Q: The target is acetolactate synthase from Pseudomonas: MRYLIRAEIDADILCRLLNQFALQGHVPAEVESSRREDWLDIALRVNTLPRYRAEVIAQRMRGMVSVCSVDLHVQGAETVLSAT

The starting minibinder is: MSEEEEYEEAFREASRKVLDNIPEIYRRRGIEGVVQKFELIAGFAVRNLEMEFLDGFYREFRRRIERFPGELARRVEEAYRRYRRLAEEKAAQ

Co-folded model of the target and the binder:
Amino acid sequence: MRYLIRAEIDADILCRLLNQFALQGHVPAEVESSRREDWLDIALRVNTLPRYRAEVIAQRMRGMVSVCSVDLHVQGAETVLSAT
Amino acid sequence: MSEEEEYEEAFREASRKVLDNIPEIYRRRGIEGVVQKFELIAGFAVRNLEMEFLDGFYREFRRRIERFPGELARRVEEAYRRYRRLAEEKAAQ
Repeated sequence: MRYLIRAEIDADILCRLLNQFALQGHVPAEVESSRREDWLDIALRVNTLPRYRAEVIAQRMRGMVSVCSVDLHVQGAETVLSAT
Repeated sequence: MSEEEEYEEAFREASRKVLDNIPEIYRRRGIEGVVQKFELIAGFAVRNLEMEFLDGFYREFRRRIERFPGELARRVEEAYRRYRRLAEEKAAQ
């Protein structure tokens, strides 16, 4: 599963997002942050997380002040056997 | 707790955080930021056909922004009407 997150440039937003997984006892397989002019594009990949837990985490992200959008993609529907 | 119950609780928690943080969102991102956060929650409510929740969320949101400039209330009302209509259209399918 993969999260696509757009957030305001905020010193602690990436840490706060990652903490959502730590609180659930999960470790993202990949973390990517790309700084744009006025926002951050953040991609998180999680391999061992049940879908309903992934959705719960996405909802919690949507409640964060600095988070503008969260899109959750199930890898089985998007990419199968991808090298990434 | 069932998967659906846990999901709904997270949704309500996110909604509550948005409502409680309206002053901070406004201070950091202005009217546009507050409207964007309203739309984020409203859009998700529409996707799940949670019309009762959407109506309650809007009512509470309006109460929380009473002290803010009237343009904010107008923008939020416009967004609510749009999302409410989308929910009605989706439910009729």

All structures and binding effects here are computed predictions that only experiments could confirm.

What does R47Q do? Binder Arg47 lies in helix 2, near the like charge of target Arg62.

A: It is predicted to be neutral. Gln47 makes no lasting contact with the target, and the repulsion it removes probably costs little. The starting design remains the incumbent.

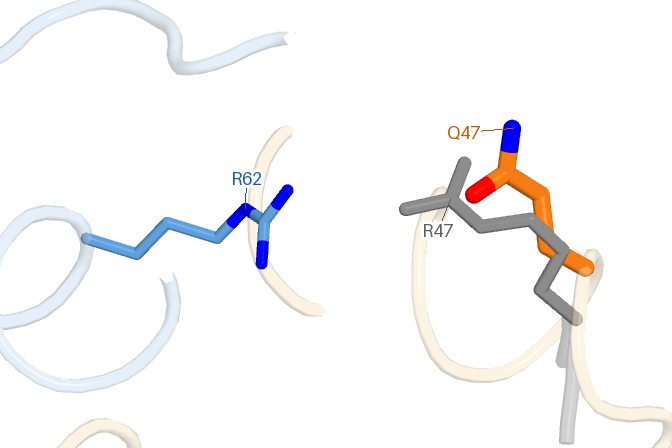
R47Q beside target Arg62, with the old side chain gray, the new one orange and the target blue. Dashes in these pictures mark polar contacts in a single prediction; the description keeps to bonds found in a majority of the models.

Q: Binder Arg28, in helix 1, forms salt bridges with target Glu8 and Asp10, rests on Val65 and hydrogen-bonds to Ser66. How does R28Y fare?

A: The predicted effect is negative. Tyr28 cannot be placed reliably, but a neutral ring would be unable to replace those salt bridges.

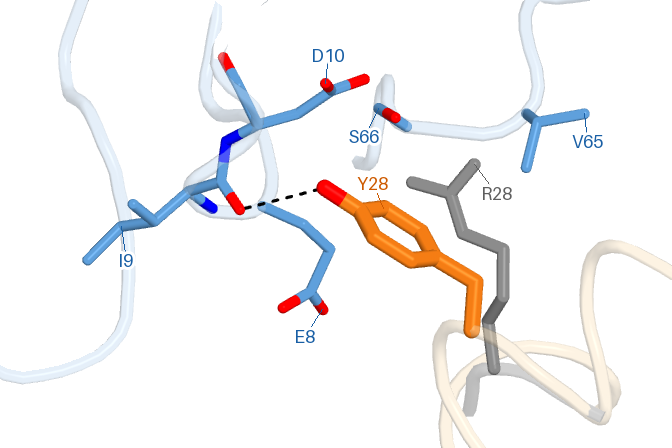
R28Y with target Glu8, Ile9, Asp10, Val65 and Ser66.

Q: And R28E, which reverses the charge of that same arginine?

A: It is predicted to be deleterious. Glu28 only grazes target Val65 and Ser66, and the salt bridges are gone. Both replacements suggest that this acidic patch favors a positive partner.

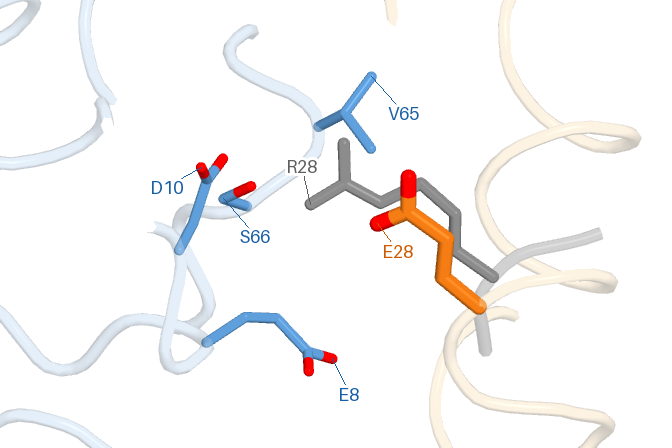
R28E with target Glu8, Asp10, Val65 and Ser66.

Q: What about I25M+Q36F? Binder Ile25, in helix 1, leans on target Val65, and binder Gln36, in helix 2, on target Cys68.

A: The predicted effect is strongly negative. Neither new side chain has a dependable position, and the loss could come from either mutation or both.

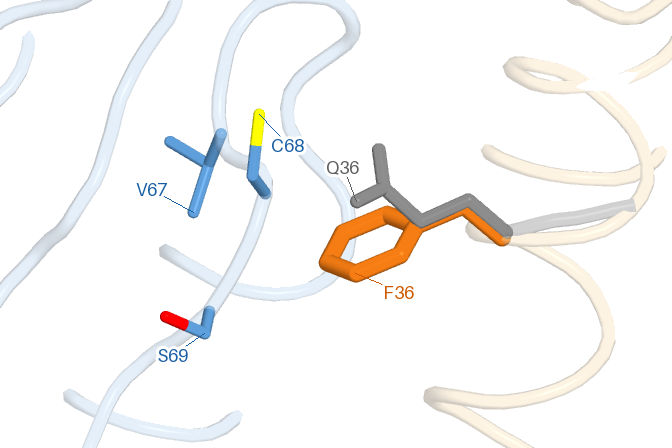
Q36F, with the variant laid onto the earlier design's pose, near target Val67, Cys68 and Ser69.

Q: Suppose the glutamine against target Cys68 changes alone, as Q36E?

A: That is predicted to be neutral, so the incumbent stays. Glu36 brushes Cys68 only lightly. Glutamate is polar and shaped much like glutamine, which may be why it is tolerated.

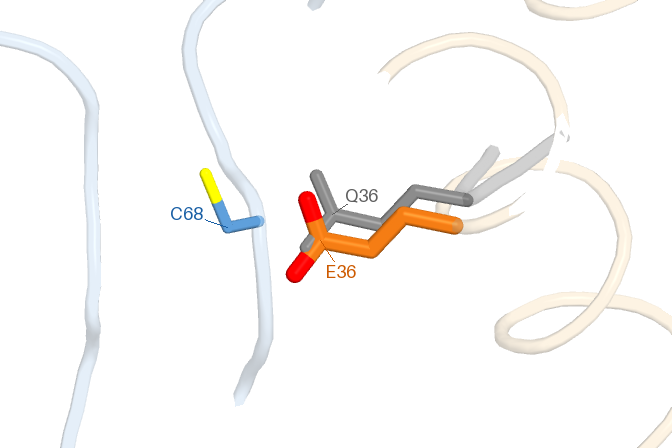
Q36E beside target Cys68.

Q: Binder Glu6, in helix 1, sits against target Val56, and binder Leu40, in helix 2, against target Arg62. What comes of E6Q+L40V?

A: The pair is predicted to be deleterious, and the placement of both residues is uncertain. One mutation removes a charge and the other shortens a hydrophobic side chain, but their effects cannot be separated.

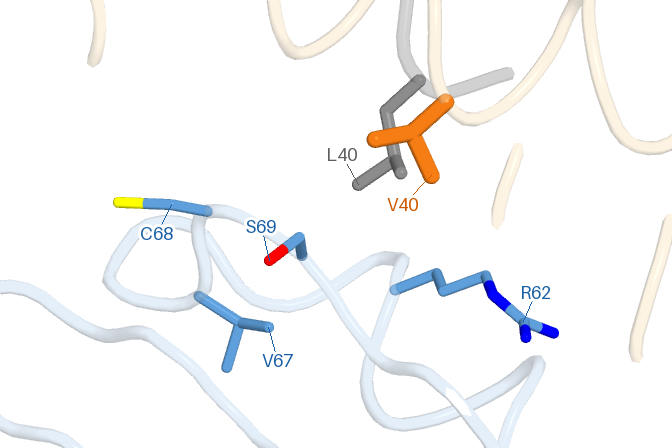
L40V with target Arg62, Val67, Cys68 and Ser69.

Q: How does Q36V do, putting valine where binder Gln36 meets target Cys68?

A: Its predicted effect is negative. Val36 has no well-defined position, so contacts offer no explanation. Since glutamate is tolerated, the site may prefer a flexible polar residue to a branched one less suited to helices.

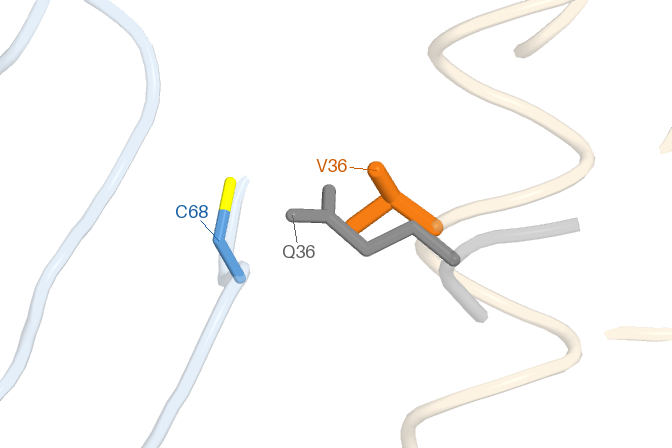
Q36V beside target Cys68.

Q: Binder Val18, in helix 1, skims target Arg62 and Gly63, while binder Phe44, in helix 2, lies against target Gln59 and Arg62. What happens with V18T+F44L?

A: This variant is predicted to be beneficial and becomes the incumbent. Thr18 keeps the same faint contacts, and Leu44 rests on Arg62 alone. Target Gln59 gains a hydrogen bond from binder Tyr7 and packing from binder Ala10. That rearrangement may help, though neither mutation can be credited individually.

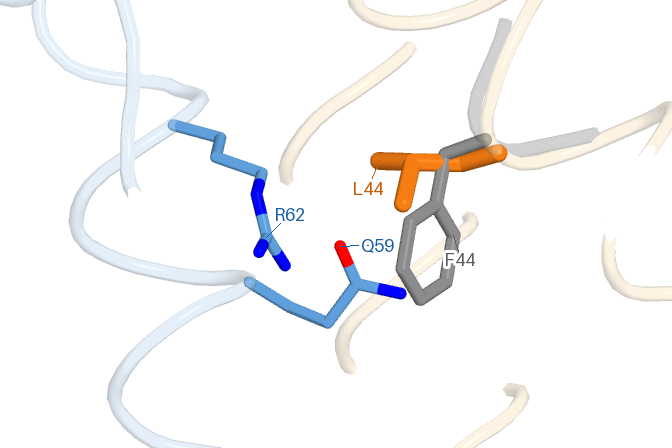
F44L with target Gln59 and Arg62.

Q: Binder Ala10, in helix 1, now nestles against target Gln59. What does A10L do?

A: It is predicted to be strongly deleterious. Where Leu10 would sit is unclear. Plausibly, the binder and target helices approach too closely here to admit a leucine.

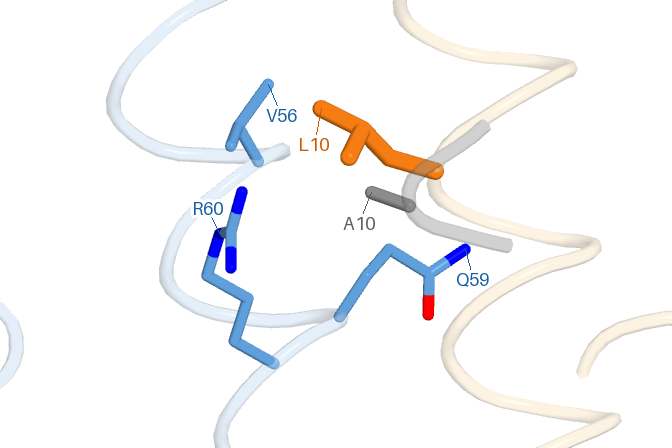
A10L with target Val56, Gln59 and Arg60.

Q: And L40K, at the binder leucine that rests on target Arg62?

A: The predicted effect is negative. Lys40 lies against target Ser69 instead, perhaps because Arg62 repels it. Elsewhere, binder Arg29 gains a hydrogen bond to the backbone of target Val65, while binder Arg28 loses its salt bridge to target Asp10.

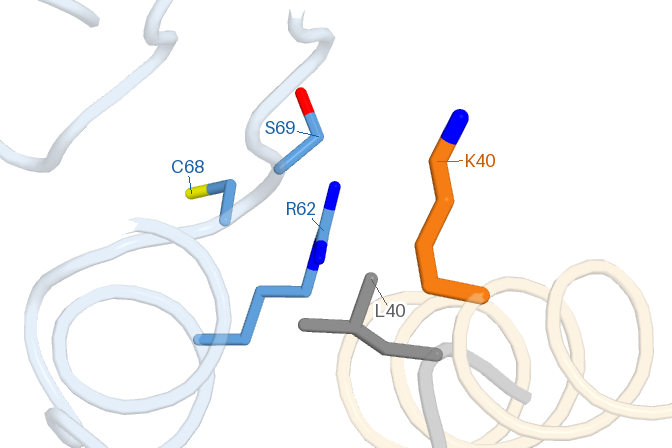
L40K with target Arg62, Cys68 and Ser69.

Q: In this incumbent, Gln36 hardly reaches target Cys68. How does Q36E fare here?

A: Again it is predicted to be neutral, and it is not kept. Glu36 stays in marginal contact with Cys68, and binder Arg29 picks up the backbone bond to target Val65. Adding a negative charge here seems to matter little.

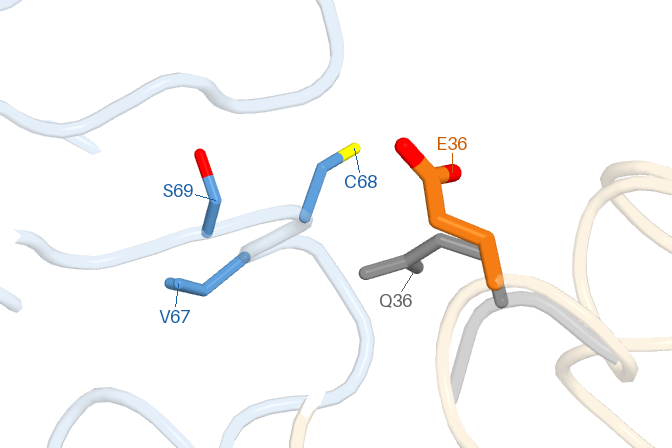
Q36E with target Val67, Cys68 and Ser69.

Q: Binder Lys37, in helix 2, hydrogen-bonds to the backbone of target Arg62, Met64 and Val67. What about K37R?

A: The swap is predicted to be deleterious. Arg37 bonds to the backbone of Met64, Val65 and Val67 and leans on Val65, but the bond to Arg62 disappears. Lysine's compact ammonium group probably fits the carbonyls at the end of the target helix better than arginine's broad, flat tip.

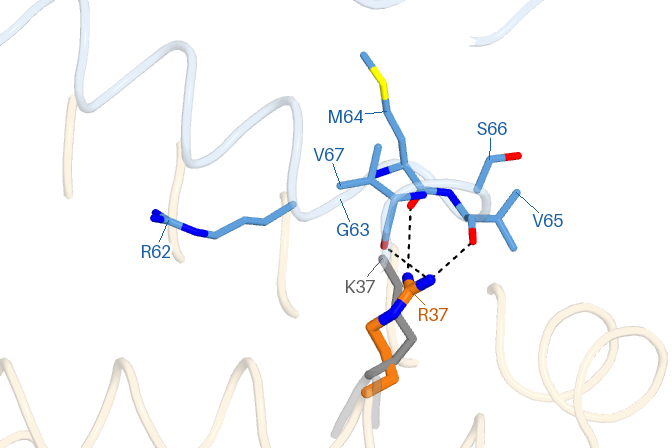
K37R with the target stretch from Arg62 to Val67.

Q: Binder Ala14, in helix 1, makes glancing contact with target Gln59 and Gly63. What is the effect of A14Q?

A: The predicted effect is strongly negative. Gln14 has no reliable placement, but a long side chain may crowd the spot where the binder passes Gly63.

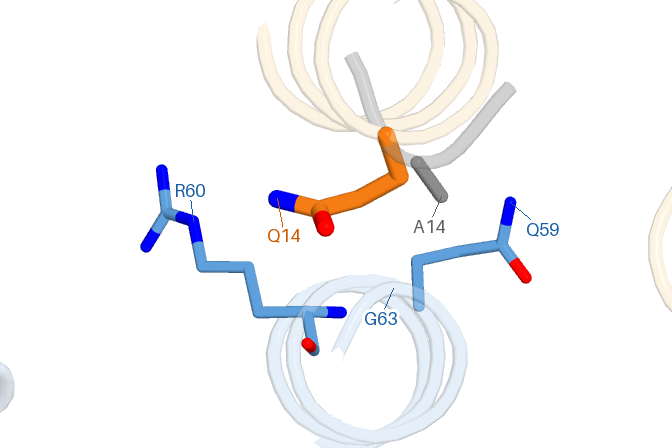
A14Q with target Gln59, Arg60 and Gly63.

Q: And A14S, at the same alanine beside target Gln59 and Gly63?

A: It is predicted to be beneficial and joins V18T+F44L in the incumbent. Ser14 sits against target Gln59 and hydrogen-bonds to it, while binder Tyr7 gives up its own bond there. Binder Arg29 also gains the backbone bond to target Val65. Serine apparently supplies a polar partner in a space too tight for glutamine.

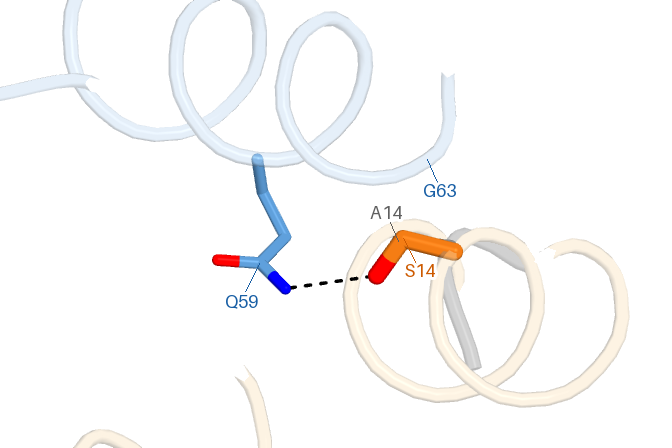
A14S with target Gln59 and Gly63.

Q: Binder Asn48, in helix 2, has no consistent contact with the target. What does N48F bring?

A: A negative predicted effect. Phe48 finds no stable partner either. Binder Glu13 gains a salt bridge to target Arg60, and binder Arg47 no longer sits near target Arg62. Both changes look favorable, so the contacts do not explain the result.

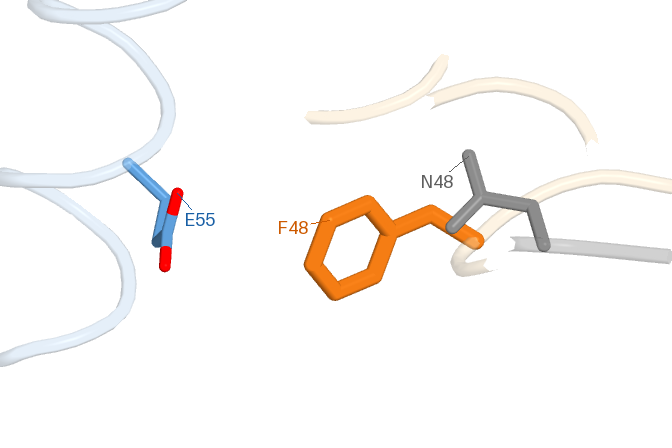
N48F near target Glu55.

Q: Binder Leu44 rests on target Arg62. What happens with L44F, which restores the starting residue?

A: It is predicted to be strongly beneficial, making this variant the incumbent. Phe44 lies against target Glu55 and Gln59. Binder Ala10 and Ile41 gain packing with target Val56 and Arg62, respectively, and binder Glu13 pairs with target Arg60. Binder Glu6 and Phe11 lose their packing with target Val56 and Gln59, and binder Arg28 its bridge to target Asp10.

The ring may cover the target helix better in this setting. Since leucine arrived in a beneficial pair, either Thr18 drove that earlier gain or the preference at position 44 depends on residues such as Ser14.

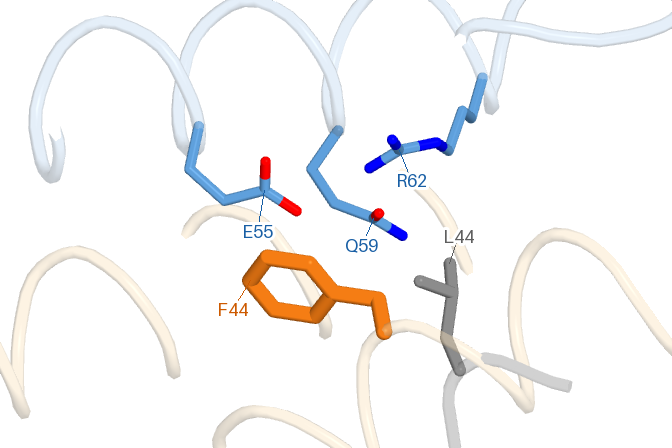
L44F with target Glu55, Gln59 and Arg62.

Q: Binder Asn48 now just reaches target Glu55. How does N48H do?

A: It is predicted to be neutral, leaving the incumbent in place. His48 touches Glu55 just as faintly. Binder Phe44 loses its packing with Glu55 and binder Arg47 its salt bridge to it, which suggests those contacts are dispensable.

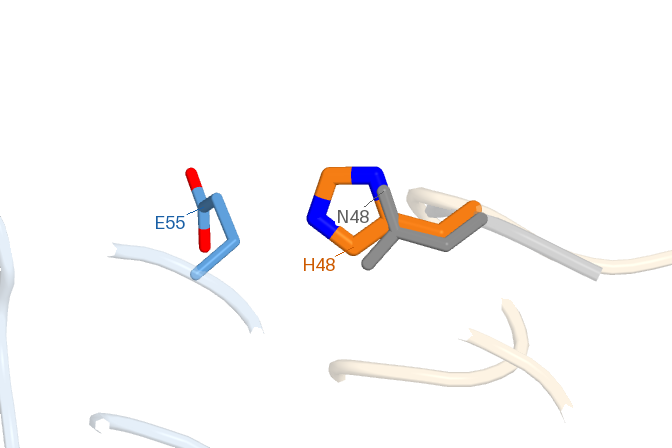
N48H near target Glu55.

Q: Which design is best overall?

A: The one carrying V18T+A14S, with Phe44 restored. Its predicted effect relative to the start is strongly positive, and its interface is modelled with confidence: MSEEEEYEEAFRESSRKTLDNIPEIYRRRGIEGVVQKFELIAGFAVRNLEMEFLDGFYREFRRRIERFPGELARRVEEAYRRYRRLAEEKAAQ

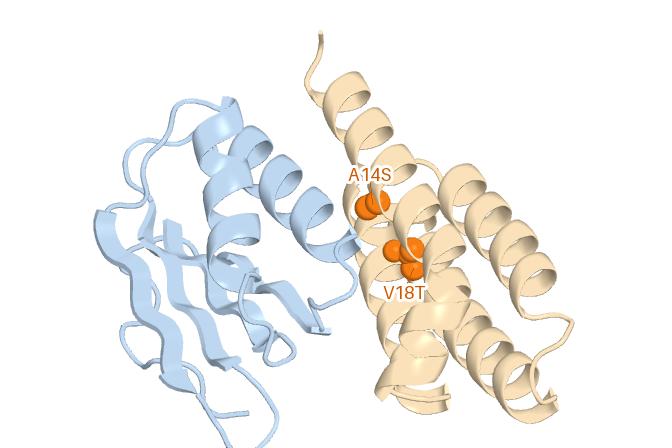
The whole final complex, with the target pale blue, the binder pale orange and the side chains changed by V18T+A14S as orange spheres.

Q: What does this target want from a binder?

A: Along the target helix from Tyr52 to Gly63, the predictions favor small residues at the closest approach, with larger ones around them. Binder Ala10 fits against target Val56 and Gln59, and binder Ser14 hydrogen-bonds to Gln59. The aromatic binder residues Tyr7 and Phe44 cover the same helix, while binder Leu40 and Ile41 offer hydrophobic surface to target Arg62. Binder Thr18 belongs to the best design, but its own contribution is unresolved.

At the target's loops, they favor particular positive side chains: arginine at binder positions 28 and 29, reaching target Glu8 and Val65, and lysine at 37, bonding to the backbone of target Arg62, Met64 and Val67.

On the binder, they disfavor bulk at 10 or 14, tyrosine or glutamate at 28, valine at 36, arginine at 37, lysine at 40, phenylalanine at 48 and, alongside Ser14 and Thr18, leucine at 44. The polar mutations Q36E, R47Q and N48H appear tolerated, with no predicted gain in binding.